The starting design was an antibody Fv modelled against a WGR domain-containing protein from Streptomyces.

Target: MKLLVEIEGQTHPLNRVFWVRYAPSGCAVGSLMGEHAASPEQAHKEFTSRQRDRERELRQGYRHELVTKEQWQTTVRPCFTGNCEHAAAA

Starting design: VH: EVQLVQSGAEVKKPGSSVKVSCKASGGIFEEYAISWVRQAPGQGLEWMGVIIEIFDFANYAQKFQGRVTITADESTSTAYMELSSLRSEDTAVYYCARRKTFYIDKLKIDYWGQGTLVTVSS VL: NFMLTQPHSVSESPGKTVTISCTRSSGSIGSNDVQWYQQRPGSAPTTVIYDNSKRFSGVPDRFSGSIDSSSNSASLTISGLKTEDEADYYCQSYDSRKMIMVFGGGTKLTVL

Folding the sequences together gives this model.
Amino acid sequence: MKLLVEIEGQTHPLNRVFWVRYAPSGCAVGSLMGEHAASPEQAHKEFTSRQRDRERELRQGYRHELVTKEQWQTTVRPCFTGNCEHAAAA
Amino acid sequence: EVQLVQSGAEVKKPGSSVKVSCKASGGIFEEYAISWVRQAPGQGLEWMGVIIEIFDFANYAQKFQGRVTITADESTSTAYMELSSLRSEDTAVYYCARRKTFYIDKLKIDYWGQGTLVTVSS
Amino acid sequence: NFMLTQPHSVSESPGKTVTISCTRSSGSIGSNDVQWYQQRPGSAPTTVIYDNSKRFSGVPDRFSGSIDSSSNSASLTISGLKTEDEADYYCQSYDSRKMIMVFGGGTKLTVL
């Protein structure tokens, strides 16, 4: 039995939601299964282990957000198939 | 504890198709990235594609786009690779390979299947 | 796509140390993790090193991996060579944006 989370008023199993790391351009440049982080801050730690690097990335505009499977398929997938219109990620 | 068991060797004629199976054990099948990698006689490893069931995601190497289809059956914990329009140069050992994915974007292999020899004879 | 280039073959005597290089053609070697696989003749590959330098379960500590940003390459180092180390070795990385794997061409290690 997997834990459940609410996104936009709907309940999802943690294995059906995903953390997405966004570069300042808006391009998705990483994704993590939902159960492996409990907050945007913890998701950030999973991608960037050093605190100074995380602080710099926040100032640069990196973000870590939890999305549904549907949101991943429609808005995130293009960045992982080379089909997005974002500038090259830094 | 982790095993990938593939279907047996096949001999095929040019122009036909082959479908190789890969039964996985251990862990939650949907959370594995399962790749297919082939190796022609005396040659190196060549990546064909990947399926990640939990993301409902499949992607293929450009060389095989249009000829390969990778699917999975969660109820039997089995992945399949189907290669169509076979040619003699498709003669190779075909491996399935897996990794438990914490990160969709990091493609790696922890465990390999035993390989399936597919011979395409003219 | 980028390529990974390995020497075709290397050889060294038992007890000695060998290093197999893996040079990335474009983009930084540090952008995507490097894995190493061992394939003994007639067998399926097995994973030796993952995430640049971490040994897979059961792999002896005489196997080590590293990356070097100045040469844009990865290295597999095998110390205390044994005859059973004679195998083909493949480096591998990936392109996160395109969701593809990239293998090096492989290196045949001969233990003389």

Numbering is sequential along each chain. Binder residues carry VH or VL, and unprefixed residues are the target's. All structures and outcomes came from computation, and none from an assay.

CDR-H3 lay along a target strand, with VH F102 and VH I104 hydrogen bonded backbone to backbone with M33 and S31, and VH Y103 reaching L32, E46 and F47. In CDR-H2, VH F55 rested on F18 and W72. From CDR-L3, VL M99 met F80.

## Variant 1

The binder with VH F55V + VH F102W was predicted to be a far stronger hit than the start, and became the baseline. Valine kept the contacts with F18, W72 and Q73 using less bulk. Tryptophan added packing against L32 and a hydrogen bond to H36, which a phenyl ring cannot offer. VH I104 also reached F18. Either edit could have driven the gain.

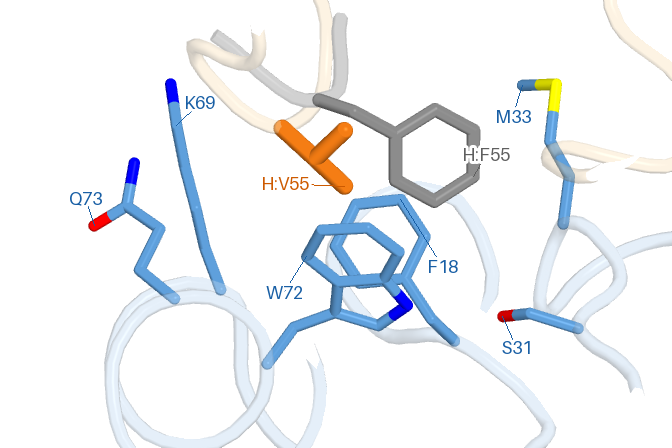
VH F55V beside F18, W72 and Q73, with the old side chain gray, the new one orange and target residues blue. The close-ups each come from a single predicted structure, whose polar contacts are dashed; the text follows the consensus of the predictions, so the two can differ.

## Variant 2

Given VH I54M + VH D105R, the binder was expected to bind far worse, and the pair was dropped. The isoleucine had lain against F18, while the aspartate had touched G30 and F80 and hydrogen bonded to the S31 backbone. The variant could not be placed reliably. A long cation replacing that small acid was a plausible cause, though the methionine could have contributed.

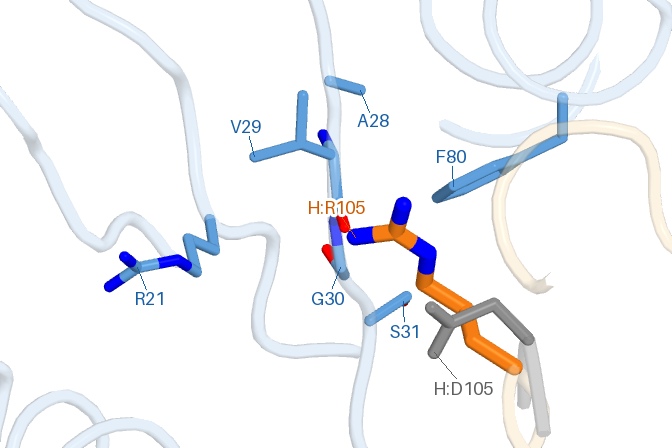
VH D105R, laid onto the earlier design's pose, near R21, G30, S31 and F80.

## Variant 3

Within the binder, VH A58T + VH W102K increased predicted affinity, and both edits were carried forward. Lysine preserved the L32 and H36 packing and the M33 backbone bond, trading the hydrogen bond to H36 for a salt bridge with E46. That charge pairing seemed the likelier benefit, since VH T58 lost the alanine's backbone bond to R77. On M33, VH T101 took over from VH E31.

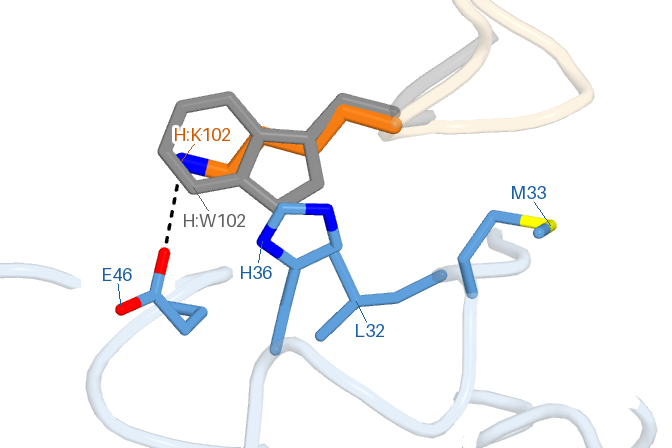
VH W102K among L32, M33, H36 and E46.

## Variant 4

The computed annotation for VH V55L + VH F57I was affinity-reducing, so the baseline stood. Leucine made the same contacts as valine. The phenylalanine, however, had spanned W72, R77 and T81, and isoleucine reached only W72. Thinner coverage of this helix, or leucine's different shape, may have outweighed a new backbone bond from VH I54 to K69.

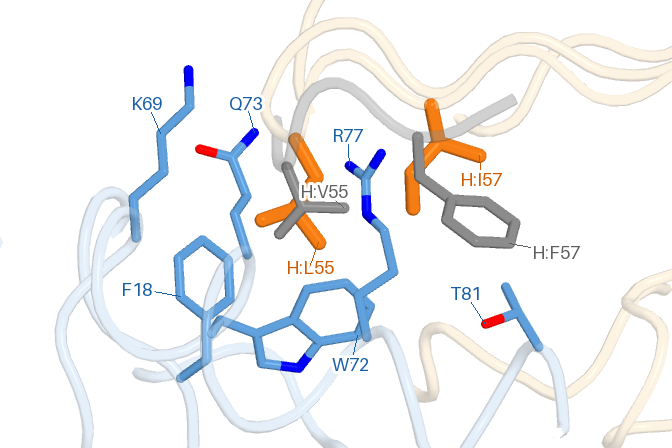
VH V55L + VH F57I facing F18, W72, R77 and T81.

## Variant 5

Applied to the baseline, VH Y103K + VL M99W strongly disfavored modelled binding and was set aside. Lysine still reached F47 and the E46 backbone, but lost tyrosine's L32 packing and its hydrogen bond to the E46 side chain. Tryptophan added W72 to methionine's F80 contact. A charge may have been costly beside the nonpolar L32 and F47, although the bulkier VL residue could also have hurt.

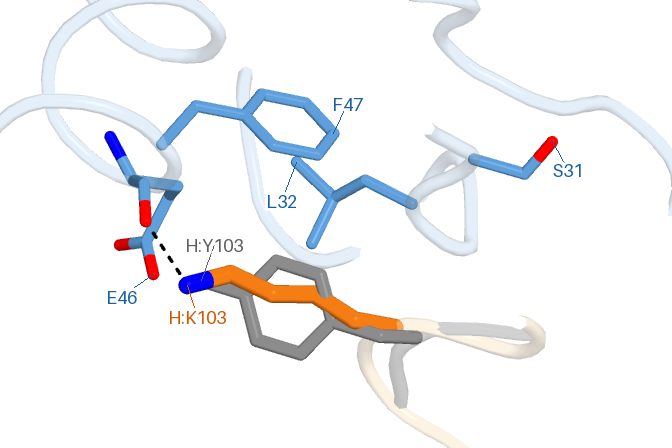
VH Y103K next to L32, E46 and F47.

## Variant 6

The binder with VH D56G + VH Y103M was a comparable hit in prediction, leaving the baseline unchanged. Glycine gave up a salt bridge with K69 but kept the backbone bond to R77. Methionine lay against L32, E46 and F47 without tyrosine's hydrogen bonds. This suggested that nonpolar coverage mattered more here than the lost polar links.

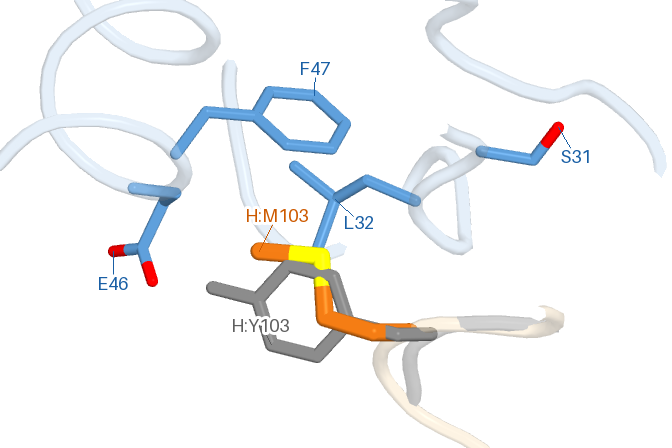
VH Y103M with L32, E46 and F47.

## Variant 7

With VH V55M + VH F57W, the binder was expected to bind worse, and neither edit was kept. Methionine stayed on F18 and W72 but lost the backbone bond to R77. Tryptophan touched only R77, releasing W72 and T81. VH I54 also came off F18, and VH I104 off W72, as though the larger residues had displaced their neighbors.

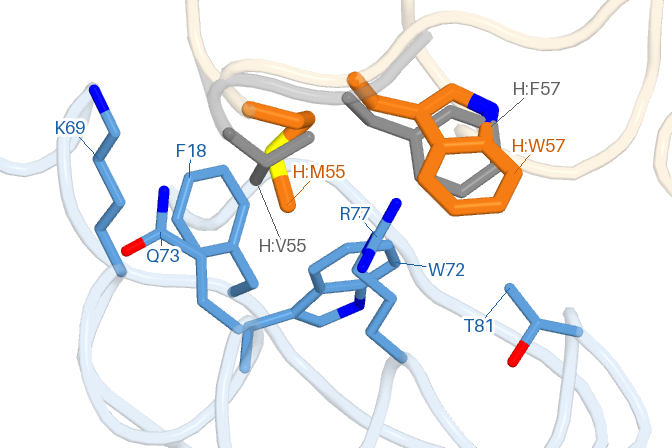
VH V55M + VH F57W near F18, W72, R77 and T81.

## Variant 8

The VH T101I + VL K98G change raised computed affinity and gave the new baseline. Isoleucine sat on M33 as threonine had, presumably offering a better nonpolar partner. The lysine had only grazed F80, whereas glycine formed a backbone-to-backbone hydrogen bond with it, perhaps through its greater conformational freedom. The two contributions were not separated.

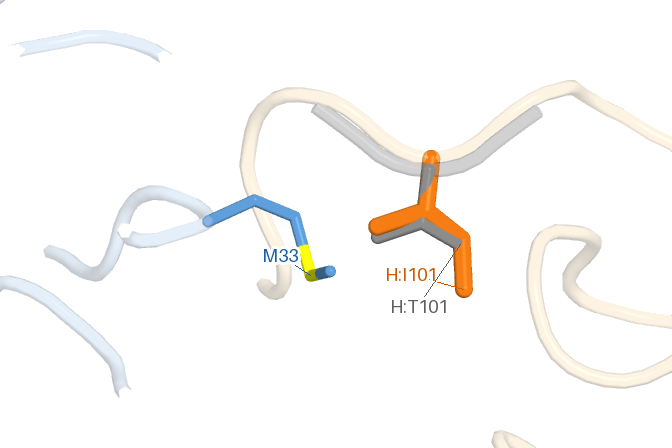
VH T101I against M33.

## Variant 9

VH I28T + VH E31N was annotated as affinity-neutral in the prediction and was not adopted. Neither CDR-H1 residue had a stable target contact in the baseline. Threonine gained none and asparagine only brushed M33, consistent with both lying at the margin of the interface.

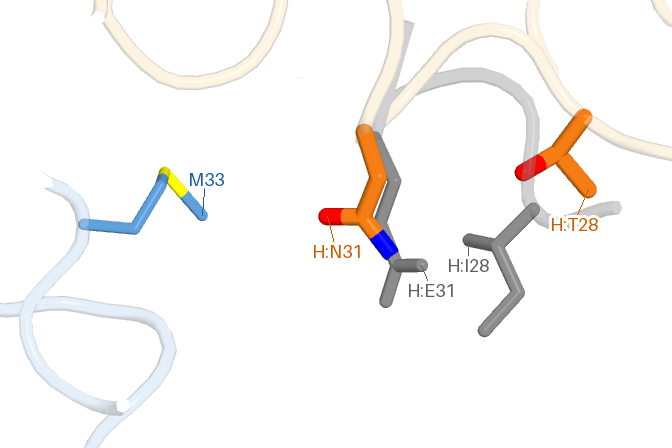
VH I28T + VH E31N, shown with M33.

## Variant 10

Applied to the baseline, VH I104P + VL S96T heavily disfavored predicted binding and was discarded. No dependable pose emerged. The isoleucine had contacted F18, S31 and W72 and paired with the S31 backbone, while the serine had merely skimmed V29 and F80. Proline lacks an amide hydrogen and constrains the backbone, so disrupted strand pairing was the likelier explanation.

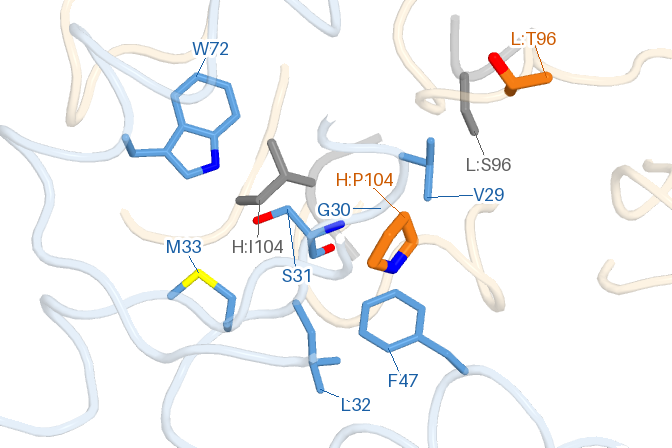
VH I104P + VL S96T, laid onto the earlier design's pose, near V29, S31, M33 and W72.

## Variant 11

The binder with VH Y103L + VH I104F was modelled as a weaker hit, and the baseline held. Leucine retained L32 and F47 but lost all contact with E46. Phenylalanine kept isoleucine's partners and added L32 and M33, yet F80 lost both its packing with VH D105 and its bond to VL G98. The larger ring may have shifted the loops.

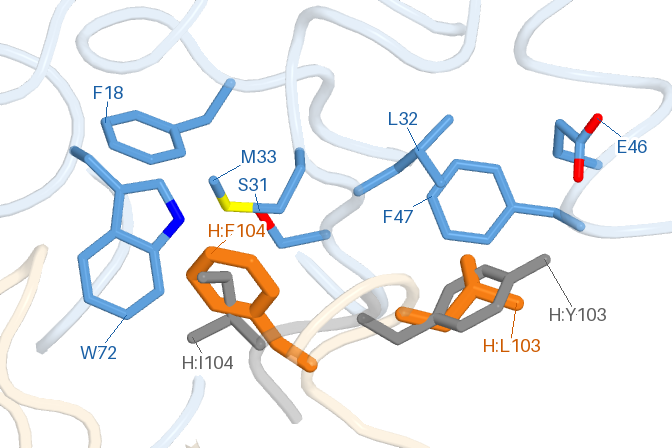
VH Y103L + VH I104F amid F18, L32, M33, E46, F47 and W72.

## Variant 12

Given VH F57Q + VH I104L, the binder was expected to bind about the same, and the pair was not kept. Glutamine left W72 and T81 but stayed against R77 and hydrogen bonded to it. Leucine preserved the S31 backbone pairing and added L32 and M33. Either both edits were tolerated or their effects offset each other.

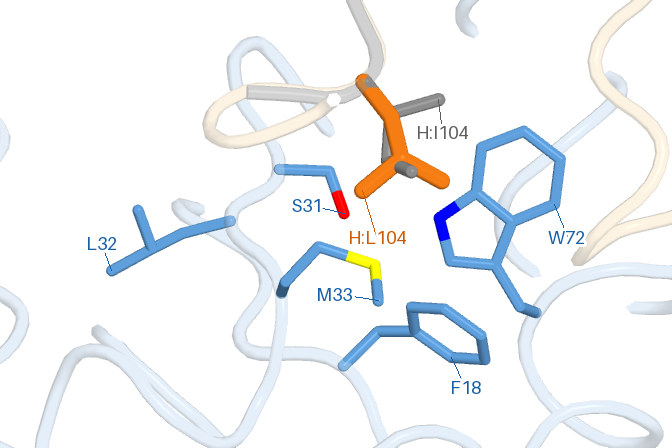
VH I104L among F18, S31, L32, M33 and W72.

## Variant 13

Within the binder, VH F57Y + VH D105E left predicted affinity essentially unaltered, so the baseline remained. Tyrosine held R77 and T81 but not W72. Glutamate reproduced aspartate's contacts with G30, F80 and the S31 backbone, suggesting room for a slightly longer acid.

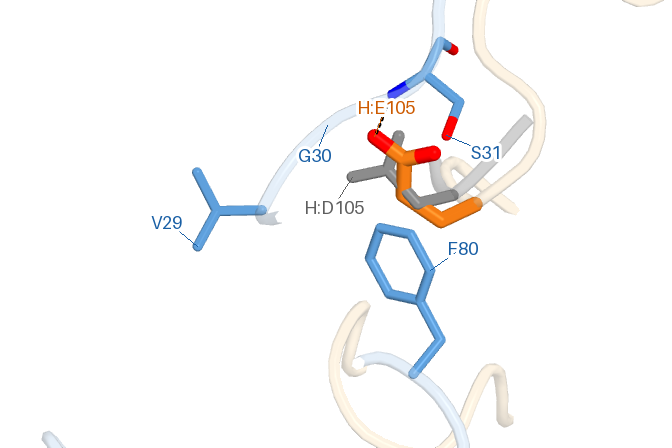
VH D105E beside G30, S31 and F80.

## Variant 14

The computed annotation for VH I101W + VH Y103W was affinity-reducing, and both edits were dropped. VH W101 kept M33 and added E35. VH W103 still covered L32, E46 and F47, but without tyrosine's hydrogen bonds. Methionine had also lacked those bonds in a neutral variant, so excess bulk at one or both positions seemed a better explanation.

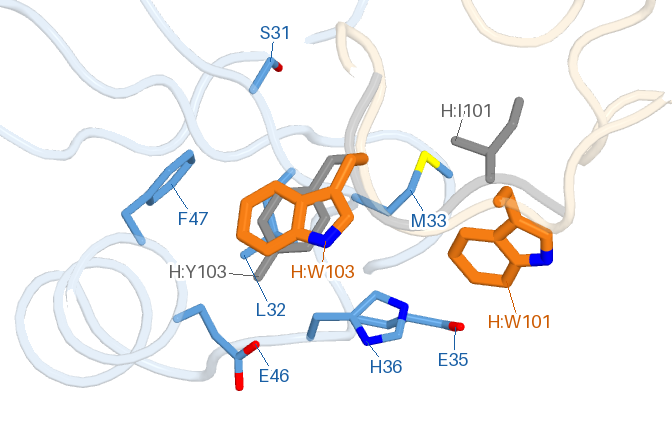
VH I101W + VH Y103W near L32, M33, E35, E46 and F47.

## Variant 15

Applied to the baseline, VH I54L + VL S96R was binding-neutral in the model and was not carried forward. Leucine matched isoleucine on F18 and M33. Arginine replaced serine's glancing contacts with packing against V29 and a hydrogen bond to its backbone. The contacts did not explain why this brought no gain.

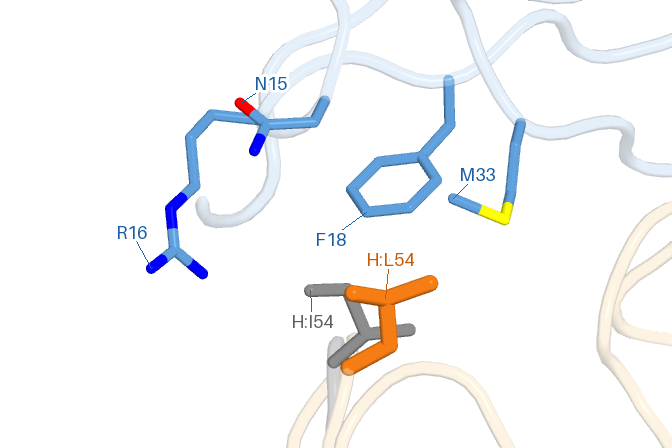
VH I54L with N15, R16, F18 and M33.

## Variant 16

The binder with VH V55I + VH K102Y was predicted to be a comparable hit, and the baseline stayed. Isoleucine, β-branched like valine, retained F18, W72 and Q73 and added a backbone bond to R77. Tyrosine kept L32, H36 and the M33 pairing, exchanging the E46 salt bridge for packing and a hydrogen bond. A neutral donor could apparently serve E46 too.

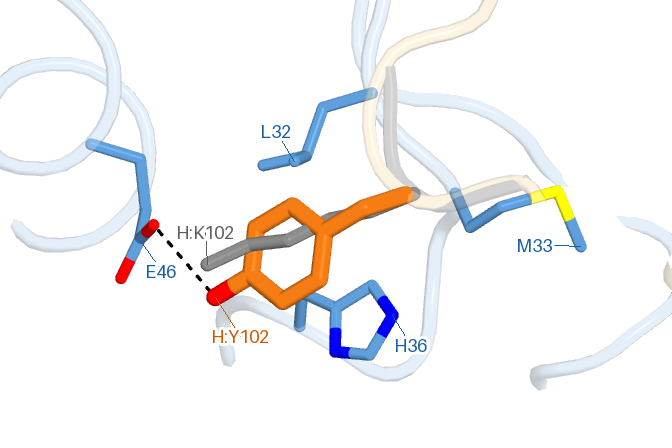
VH K102Y beside L32, M33, H36 and E46.

## Final design

The best design was variant 8, predicted to bind far better than the start, with a confidently modelled interface. It carried VH F55V + VH A58T + VH T101I + VH F102K + VL K98G.

Final sequence: VH: EVQLVQSGAEVKKPGSSVKVSCKASGGIFEEYAISWVRQAPGQGLEWMGVIIEIVDFTNYAQKFQGRVTITADESTSTAYMELSSLRSEDTAVYYCARRKIKYIDKLKIDYWGQGTLVTVSS VL: NFMLTQPHSVSESPGKTVTISCTRSSGSIGSNDVQWYQQRPGSAPTTVIYDNSKRFSGVPDRFSGSIDSSSNSASLTISGLKTEDEADYYCQSYDSRGMIMVFGGGTKLTVL

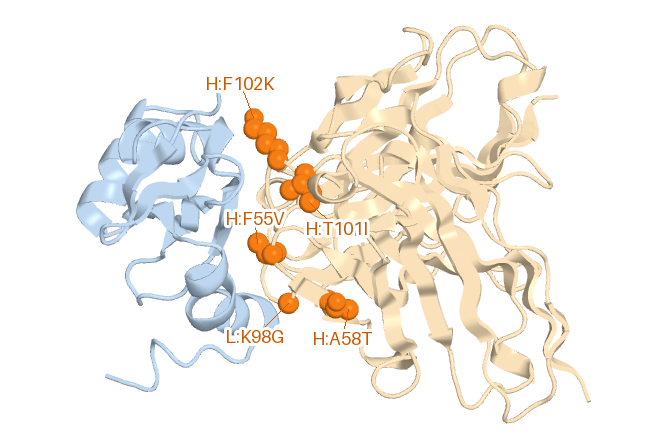
The whole final complex, with the target pale blue, the binder pale orange and side chains that differ from the start as orange spheres.

## What the predictions favored

Because edits came in pairs, preferences at single positions remained inferences. The predictions favored a CDR-H3 paired with the target backbone at S31 and M33. Along it, they favored a medium nonpolar residue at VH 101, lysine or tyrosine reaching E46 from VH 102, tyrosine or methionine covering L32, E46 and F47 from VH 103, isoleucine or leucine at VH 104, and an acid at VH 105.

Around that core, they favored a compact β-branched residue at VH 55 against F18 and W72, and glycine at VL 98 beside F80. VH 57 accepted phenylalanine, tyrosine or glutamine against R77, and the CDR-H1 edits mattered little.

The largest predicted losses accompanied proline at VH 104 or a positive charge at VH 103 or VH 105. Smaller ones accompanied leucine or tryptophan at VH 103, added aromatic bulk at VH 101 or VH 104, and leucine or methionine at VH 55 paired with isoleucine or tryptophan at VH 57. On these predictions, those were the edits to avoid.